# Stepwise mutation of a minibinder against Plebeiobacterium bacteriohemerythrin

The starting design is a helical minibinder of 91 residues that rests its first two helices against its target, a bacteriohemerythrin from Plebeiobacterium.

Target sequence: MAIIKWNESYNLNIKIIDEQHKKLVDMINEFYLEIQNKSSNELIGDLIKKMKEYISFHFKTEEELLERSGYKNLLEHKVKHKEFTDKVANLEERFLNGRMVLSFEITNFLKDWLITHIQKSDKDYVSSVLN

Starting design: MSEEERRRVIEFFRKLKAVLRSLERKGDSREEVIAILKLAVRDARSNFSGSISRRFERAYETVASERVDARSLIKRMIRIIDKMIDELESQ

In silico complex, binder last:
Amino acid sequence: MAIIKWNESYNLNIKIIDEQHKKLVDMINEFYLEIQNKSSNELIGDLIKKMKEYISFHFKTEEELLERSGYKNLLEHKVKHKEFTDKVANLEERFLNGRMVLSFEITNFLKDWLITHIQKSDKDYVSSVLN
Amino acid sequence: MSEEERRRVIEFFRKLKAVLRSLERKGDSREEVIAILKLAVRDARSNFSGSISRRFERAYETVASERVDARSLIKRMIRIIDKMIDELESQ
């Protein structure tokens, strides 16, 4: 069972961004499945690291696109990216240090953030990028 | 159970309740709620004594077998969680 089902309302019709959003959804669903499959903490930690790295790569892609388009709220968008990047880094640190970090908590956090980011923050920039 | 384990169990249930209330506010589907609860059952099994994890798992199975919508499922799970928290705090 996938924890995030791709919804057509998530499409921004910006090909590279839509592809990266779909990749992030796939990574969150893989994280969910590996937890269900009793995968080792080492494997789960590797998945968190890969998601963190891909999130950073995705944010760089977005910020460069927004800069080139002249999106006037770019600085505010970067602040939201930084806040999320910091939260993911904190969750990874807690997991690697053996603190009680609950899989339902991580999974819900990643899911909620991604869907909210696409539907609210990213939709705000679409007209700037496409025009 | 030790005082440390009791505190950890209460913290677990408080975090789960917060997540369930978030799912309710966002109108998440029954399927998404079940997916989160399955993770929570696994988390409980991995972290706590068999009596606590089995009681929570049985409560989940009972509620999940009922033909109710996501909101009702969440409300029933929260009532069970609150009862478990209350019992632990009274010890």

Binder helix 1 follows the target from M100 to D112. Helix 2 meets the same stretch and extends to the target's N-terminus and the helix bearing Y32 and I35. All structures and outcomes described here are computed, and none has been measured. Each step is compared with the best design so far.

## Step 1: A35P and L39K

In binder helix 2, A35 touches target I3 and Y32, while L39 sits among target Y32, I35, F104 and T107. Under A35P and L39K, predicted binding is far worse, and the pair is dropped. No reliable binding geometry emerges. Proline may distort the helix and lysine may bury a charge, but their effects cannot be separated.

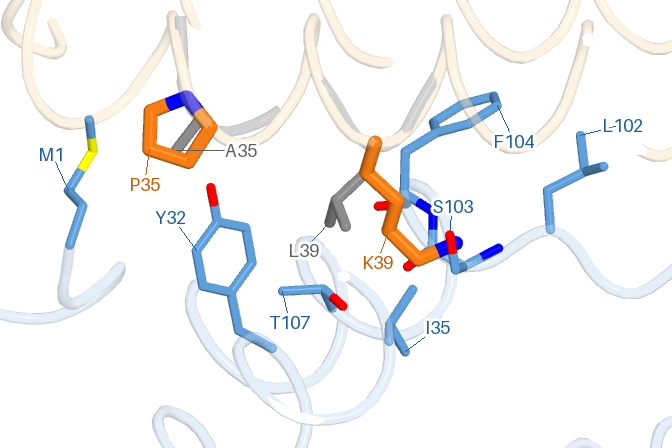
L39K and A35P overlaid on the earlier pose near target Y32, I35, F104 and T107, with old side chains gray, new ones orange and target residues blue. These views use one predicted model apiece and draw its polar contacts as dashes; the discussion ignores those that don't recur across predictions.

## Step 2: V68I

V68 lies in a binder loop without lasting target contact. Introduced into the binder, V68I gives a predicted affinity that is essentially conserved, and it is not kept. Isoleucine also stays off the target, and a lost contact between binder R42 and target K38 appears to cost little.

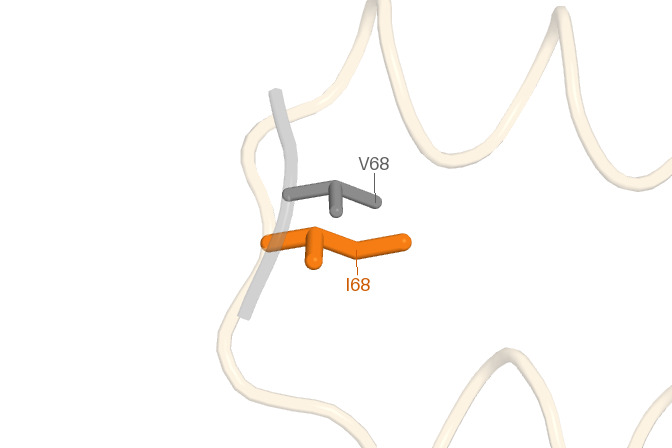
V68I, with no target residue close enough to draw.

## Step 3: K26R and N47Y

Binder K26, in helix 1, forms a salt bridge with target D112, and N47, in helix 2, only grazes target M100 and L102. If K26R and N47Y are introduced, binding is predicted to improve, and both are carried forward.

R26 keeps the bridge, hydrogen-bonds to target N108 and lies against I115 and the like-charged K111. Y47 settles onto target M100 and L102, and binder S22 also gains a hydrogen bond to N108. The benefit could come from arginine's wider bonding reach, the ring's cover of nonpolar surface, or both.

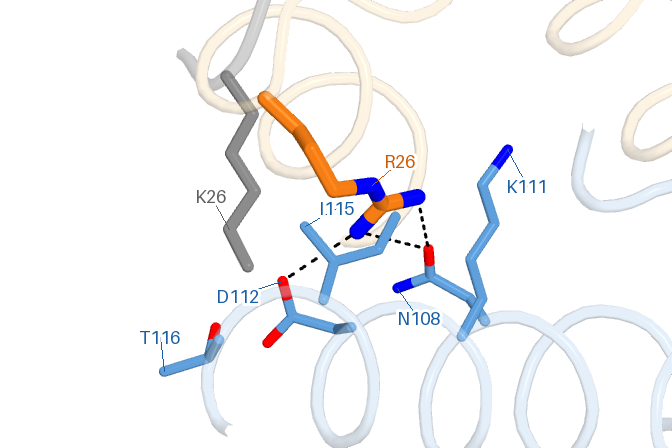
K26R beside target N108, K111, D112 and I115.

## Step 4: K75R

K75, in binder helix 4, does not engage the target. Under K75R, modelled binding is largely unaffected, and lysine stays. Arginine finds no partner either, which probably explains the neutral result.

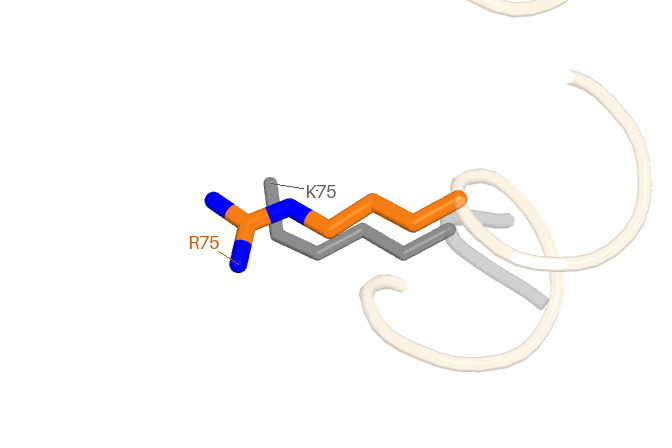
K75R, with no target residue within drawing range.

## Step 5: K15N and D43R

Binder K15, in helix 1, touches target L102 and F104 and pairs with E105. D43, in helix 2, hydrogen-bonds to the target backbone at S103 and F104 and to the S103 side chain. Introduced together, K15N and D43R give a predicted affinity that is severely compromised, and both are discarded.

The variant cannot be placed with confidence. Arginine cannot replace a carboxylate as an acceptor for backbone amides, though losing the K15 salt bridge may also matter.

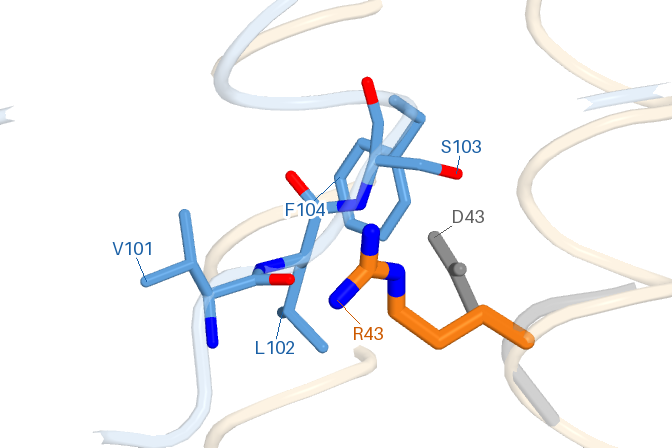
D43R superimposed on the earlier pose, beside target V101, L102, S103 and F104.

## Step 6: T62A

T62, in binder helix 3, has no persistent contact with the target. If T62A is introduced, binding is expected to stay about the same, and the mutation is left behind. Alanine likewise lies outside the interface.

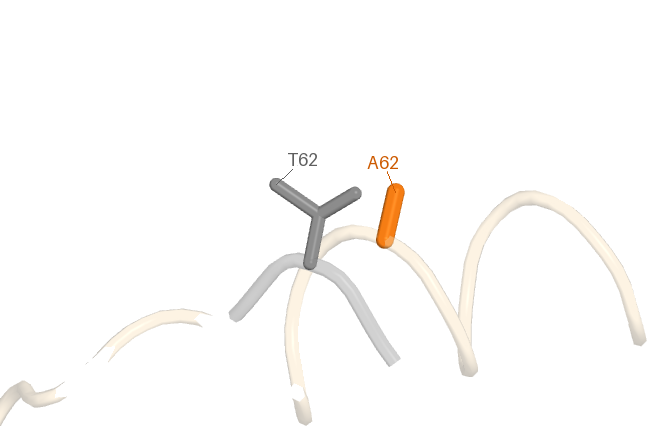
T62A, with no target residue near enough to show.

## Step 7: S46Y

Binder S46, in helix 2, has no steady partner on the target. Under S46Y, predicted binding is better, and this becomes the best design so far. Tyrosine reaches target loop residues S40 and N41, and binder R42 gains a hydrogen bond to the backbone of target K38. The larger side chain probably spans a gap that serine leaves open.

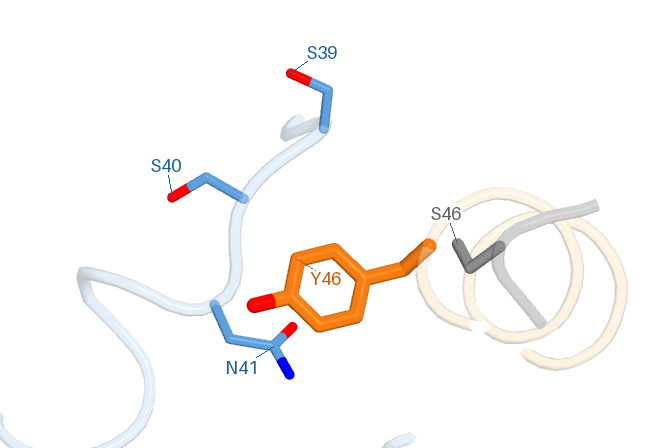
S46Y beside target S39, S40 and N41.

## Step 8: V19K

V19, in binder helix 1, rests against target F104 and N108. Introduced into the binder, V19K gives a computed affinity that is sharply reduced, so valine stays.

Lysine keeps those contacts and adds a salt bridge to target D112, but binder S22 and R26 lose their hydrogen bonds to N108. The bridge probably fails to repay the cost of placing a charge beside F104 and disturbing this polar network.

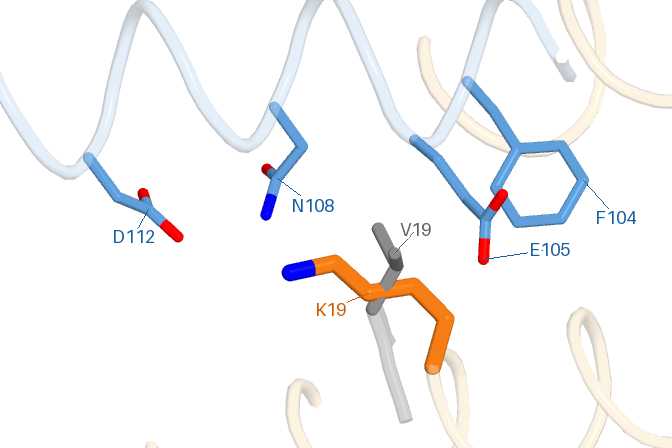
V19K near target F104, E105, N108 and D112.

## Step 9: E32K and F48E

Binder E32, in helix 2, forms a salt bridge with target K111, and the binder's loop residue F48 leans on target M100. If E32K and F48E are introduced, binding is predicted to weaken greatly, and neither is retained. No dependable pose is found. Repulsion from K111 and the exchange of a nonpolar contact for a charge are both plausible causes.

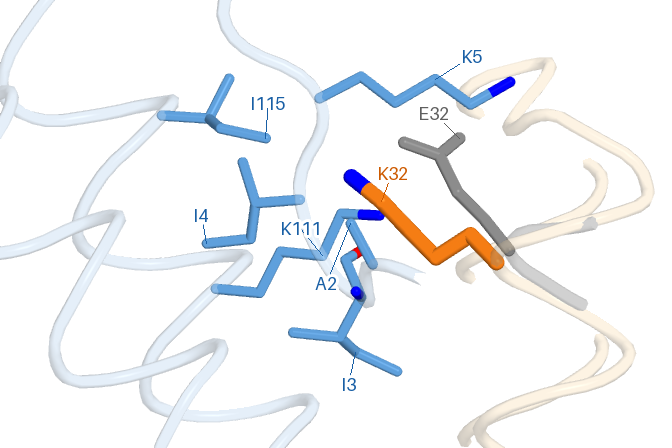
E32K overlaid on the earlier pose near target I3, K5, K111 and I115.

## Step 10: V19W

Binder V19, against target F104 and N108, now becomes tryptophan. Under V19W, predicted binding is about the same, and valine again remains. The indole keeps those neighbours and reaches target F109 and D112, while binder S22 loses its bond to N108. Set beside V19K, this suggests that the position tolerates bulk much better than positive charge.

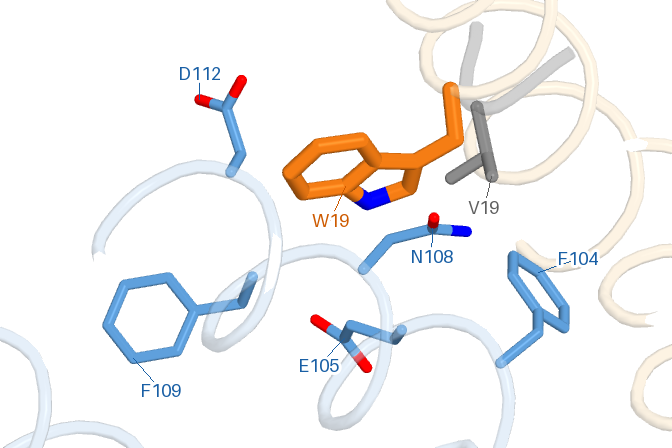
V19W near target F104, N108, F109 and D112.

## Step 11: I36M and S51R

Binder I36, in helix 2, touches target I3 and T107, whereas S51, in helix 3, has no stable contact. Introduced together, I36M and S51R give a predicted affinity that is improved, and both join the best design so far.

M36 keeps the old contacts and adds target F104 and N108, while R51 stays off the interface. A closer fit by flexible methionine is a plausible reason, but neither mutation is tested alone.

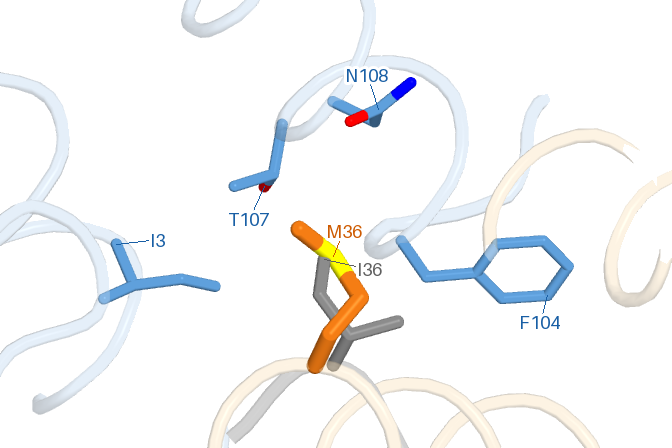
I36M among target I3, F104, T107 and N108.

## Step 12: K38R

Binder K38, in helix 2, lies against target M1. If K38R is introduced, modelled binding stays about the same, and the mutation is not adopted. Arginine only brushes target M1, Y32 and Q36, suggesting a peripheral site where either basic residue serves.

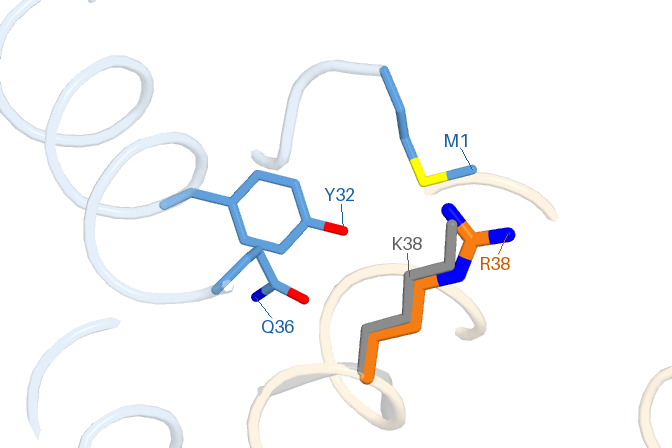
Binder K38R near target M1, Y32 and Q36.

## Step 13: A40V and D43S

In binder helix 2, A40 touches target F104, and D43 bonds to the S103 side chain and the backbone of S103 and F104. Under A40V and D43S, predicted binding is far worse, and the pair is rejected.

Both new residues touch F104, and serine still bonds to S103, but the backbone hydrogen bonds disappear. Their loss is a likely cause, although crowding by valine cannot be excluded.

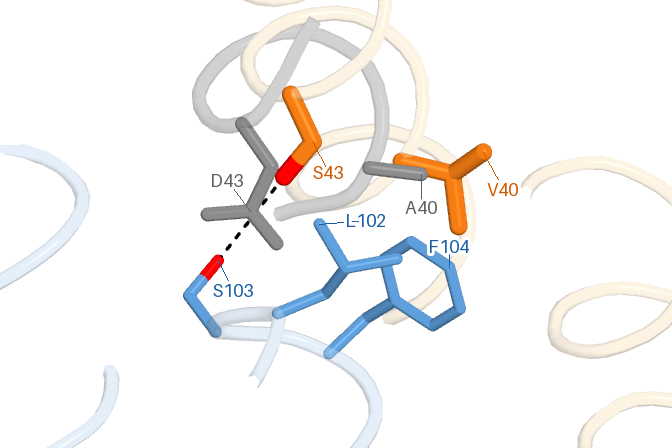
D43S and A40V beside target L102, S103 and F104.

## Step 14: R26K and L39K

Binder R26 bonds to target N108 and D112, while L39 nestles among target I3, Y32, S103, F104 and T107. Introduced together, R26K and L39K give an expected affinity that is much lower, and both are set aside.

No convincing pose remains. The starting design docks with K26, and both variants carrying L39K fare poorly, so a buried charge at position 39 is the stronger suspect, though it is never isolated.

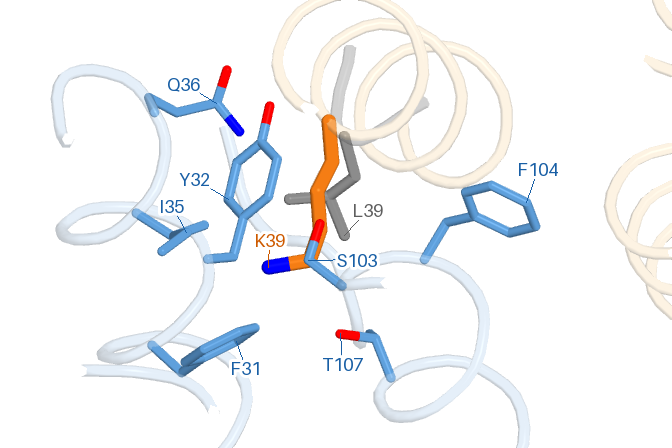
L39K superimposed on the earlier pose among target Y32, I35, F104 and T107.

## Step 15: R42E

R42, in binder helix 2, hydrogen-bonds to target N41 and to the target backbone at I35, K38 and S40. If R42E is introduced, binding is predicted to weaken, so arginine stays. Glutamate forms a salt bridge with target K38 but cannot donate hydrogen bonds to backbone carbonyls, which probably makes this a poor exchange.

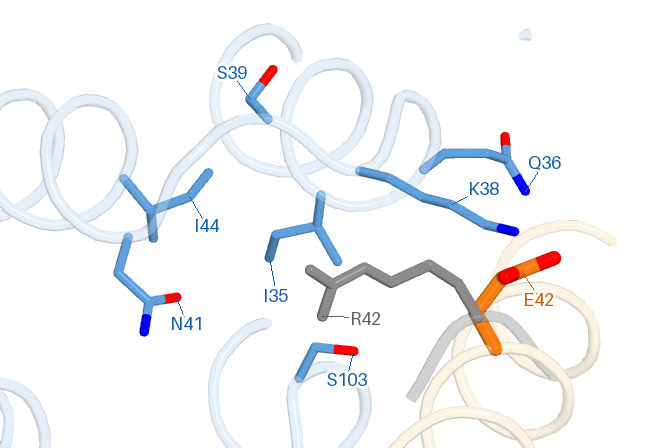
R42E near target I35, K38, S39 and N41.

## Step 16: R42T

The same binder arginine, bonded to target I35 and the following loop, now becomes threonine. Under R42T, computed binding is worse, and the mutation is dropped. Threonine hydrogen-bonds to target Q36 instead. Since neutral and acidic replacements both fall short, arginine's reach and backbone bonds seem to be what matters.

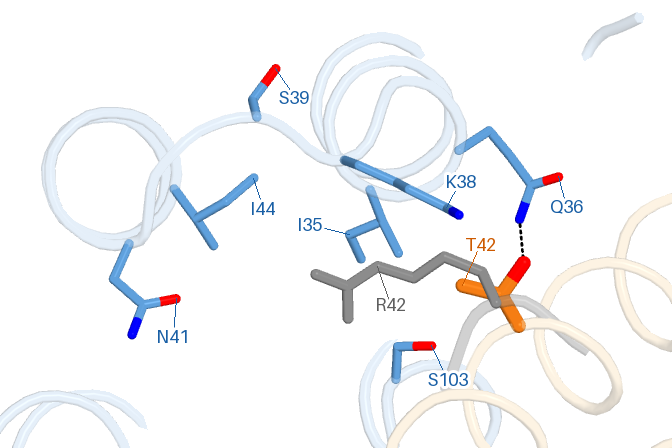
R42T near target I35, Q36, K38 and N41.

## Step 17: D43L and Y47M

Binder D43 holds the target backbone at S103 and F104, while Y47 covers target M100 and L102 and bonds to N41. Introduced together, D43L and Y47M give a predicted affinity that is heavily compromised, and neither is kept.

The binder adopts a different pose, with L43 against target I3, N29 and L33, and M47 against target D26. Losing the polar anchors may release the original arrangement, but the share of each mutation is unknown.

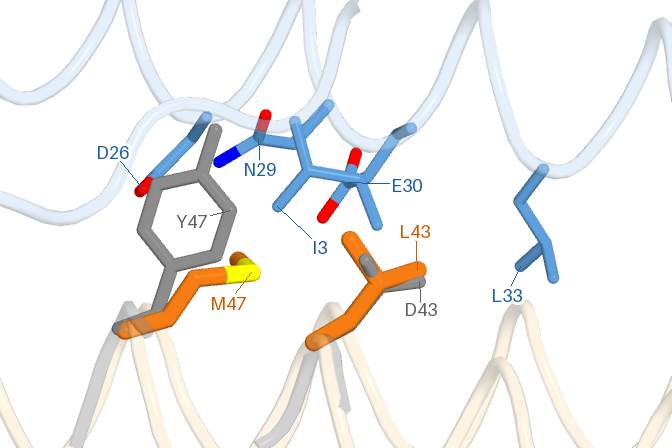
D43L and Y47M near target I3, D26, N29 and L33, with the old binder overlaid on the new pose.

## The final design and the target's preferences

The best design overall is that of step 11, carrying K26R, I36M, S46Y, N47Y and S51R. Its predicted binding is far better than that of the start, and its interface is modelled with confidence.

Final design: MSEEERRRVIEFFRKLKAVLRSLERRGDSREEVIAMLKLAVRDARYYFSGRISRRFERAYETVASERVDARSLIKRMIRIIDKMIDELESQ

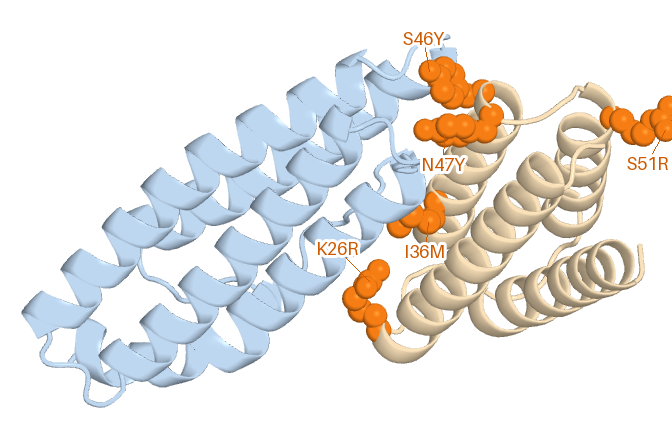
The final complex, with the target pale blue, the binder pale orange and side chains that differ from the start as orange spheres.

The predictions favor a nonpolar core around target F104, supplied by binder F12, L16, V19, M36, L39 and A40. Beside it, they favor polar side chains that grip the target backbone: aspartate at binder position 43 and arginine at 42. The evidence for R42 comes from single mutations, whereas that for D43 and L39 comes from pairs.

At the rim, they favor tyrosine at binder position 46, against the target loop from S39 to N41. R26, facing target N108 and D112, and Y47, over M100 and L102, are favored jointly, as are M36 and R51. Binder K15 and E32 supply charges complementary to target E105 and K111.

The predictions argue against lysine at binder position 19 and probably 39, against replacing R42 or D43, and more tentatively against proline in helix 2 or charge reversal at position 32. Modest changes away from the interface, at positions 62, 68 and 75, offer no predicted gain.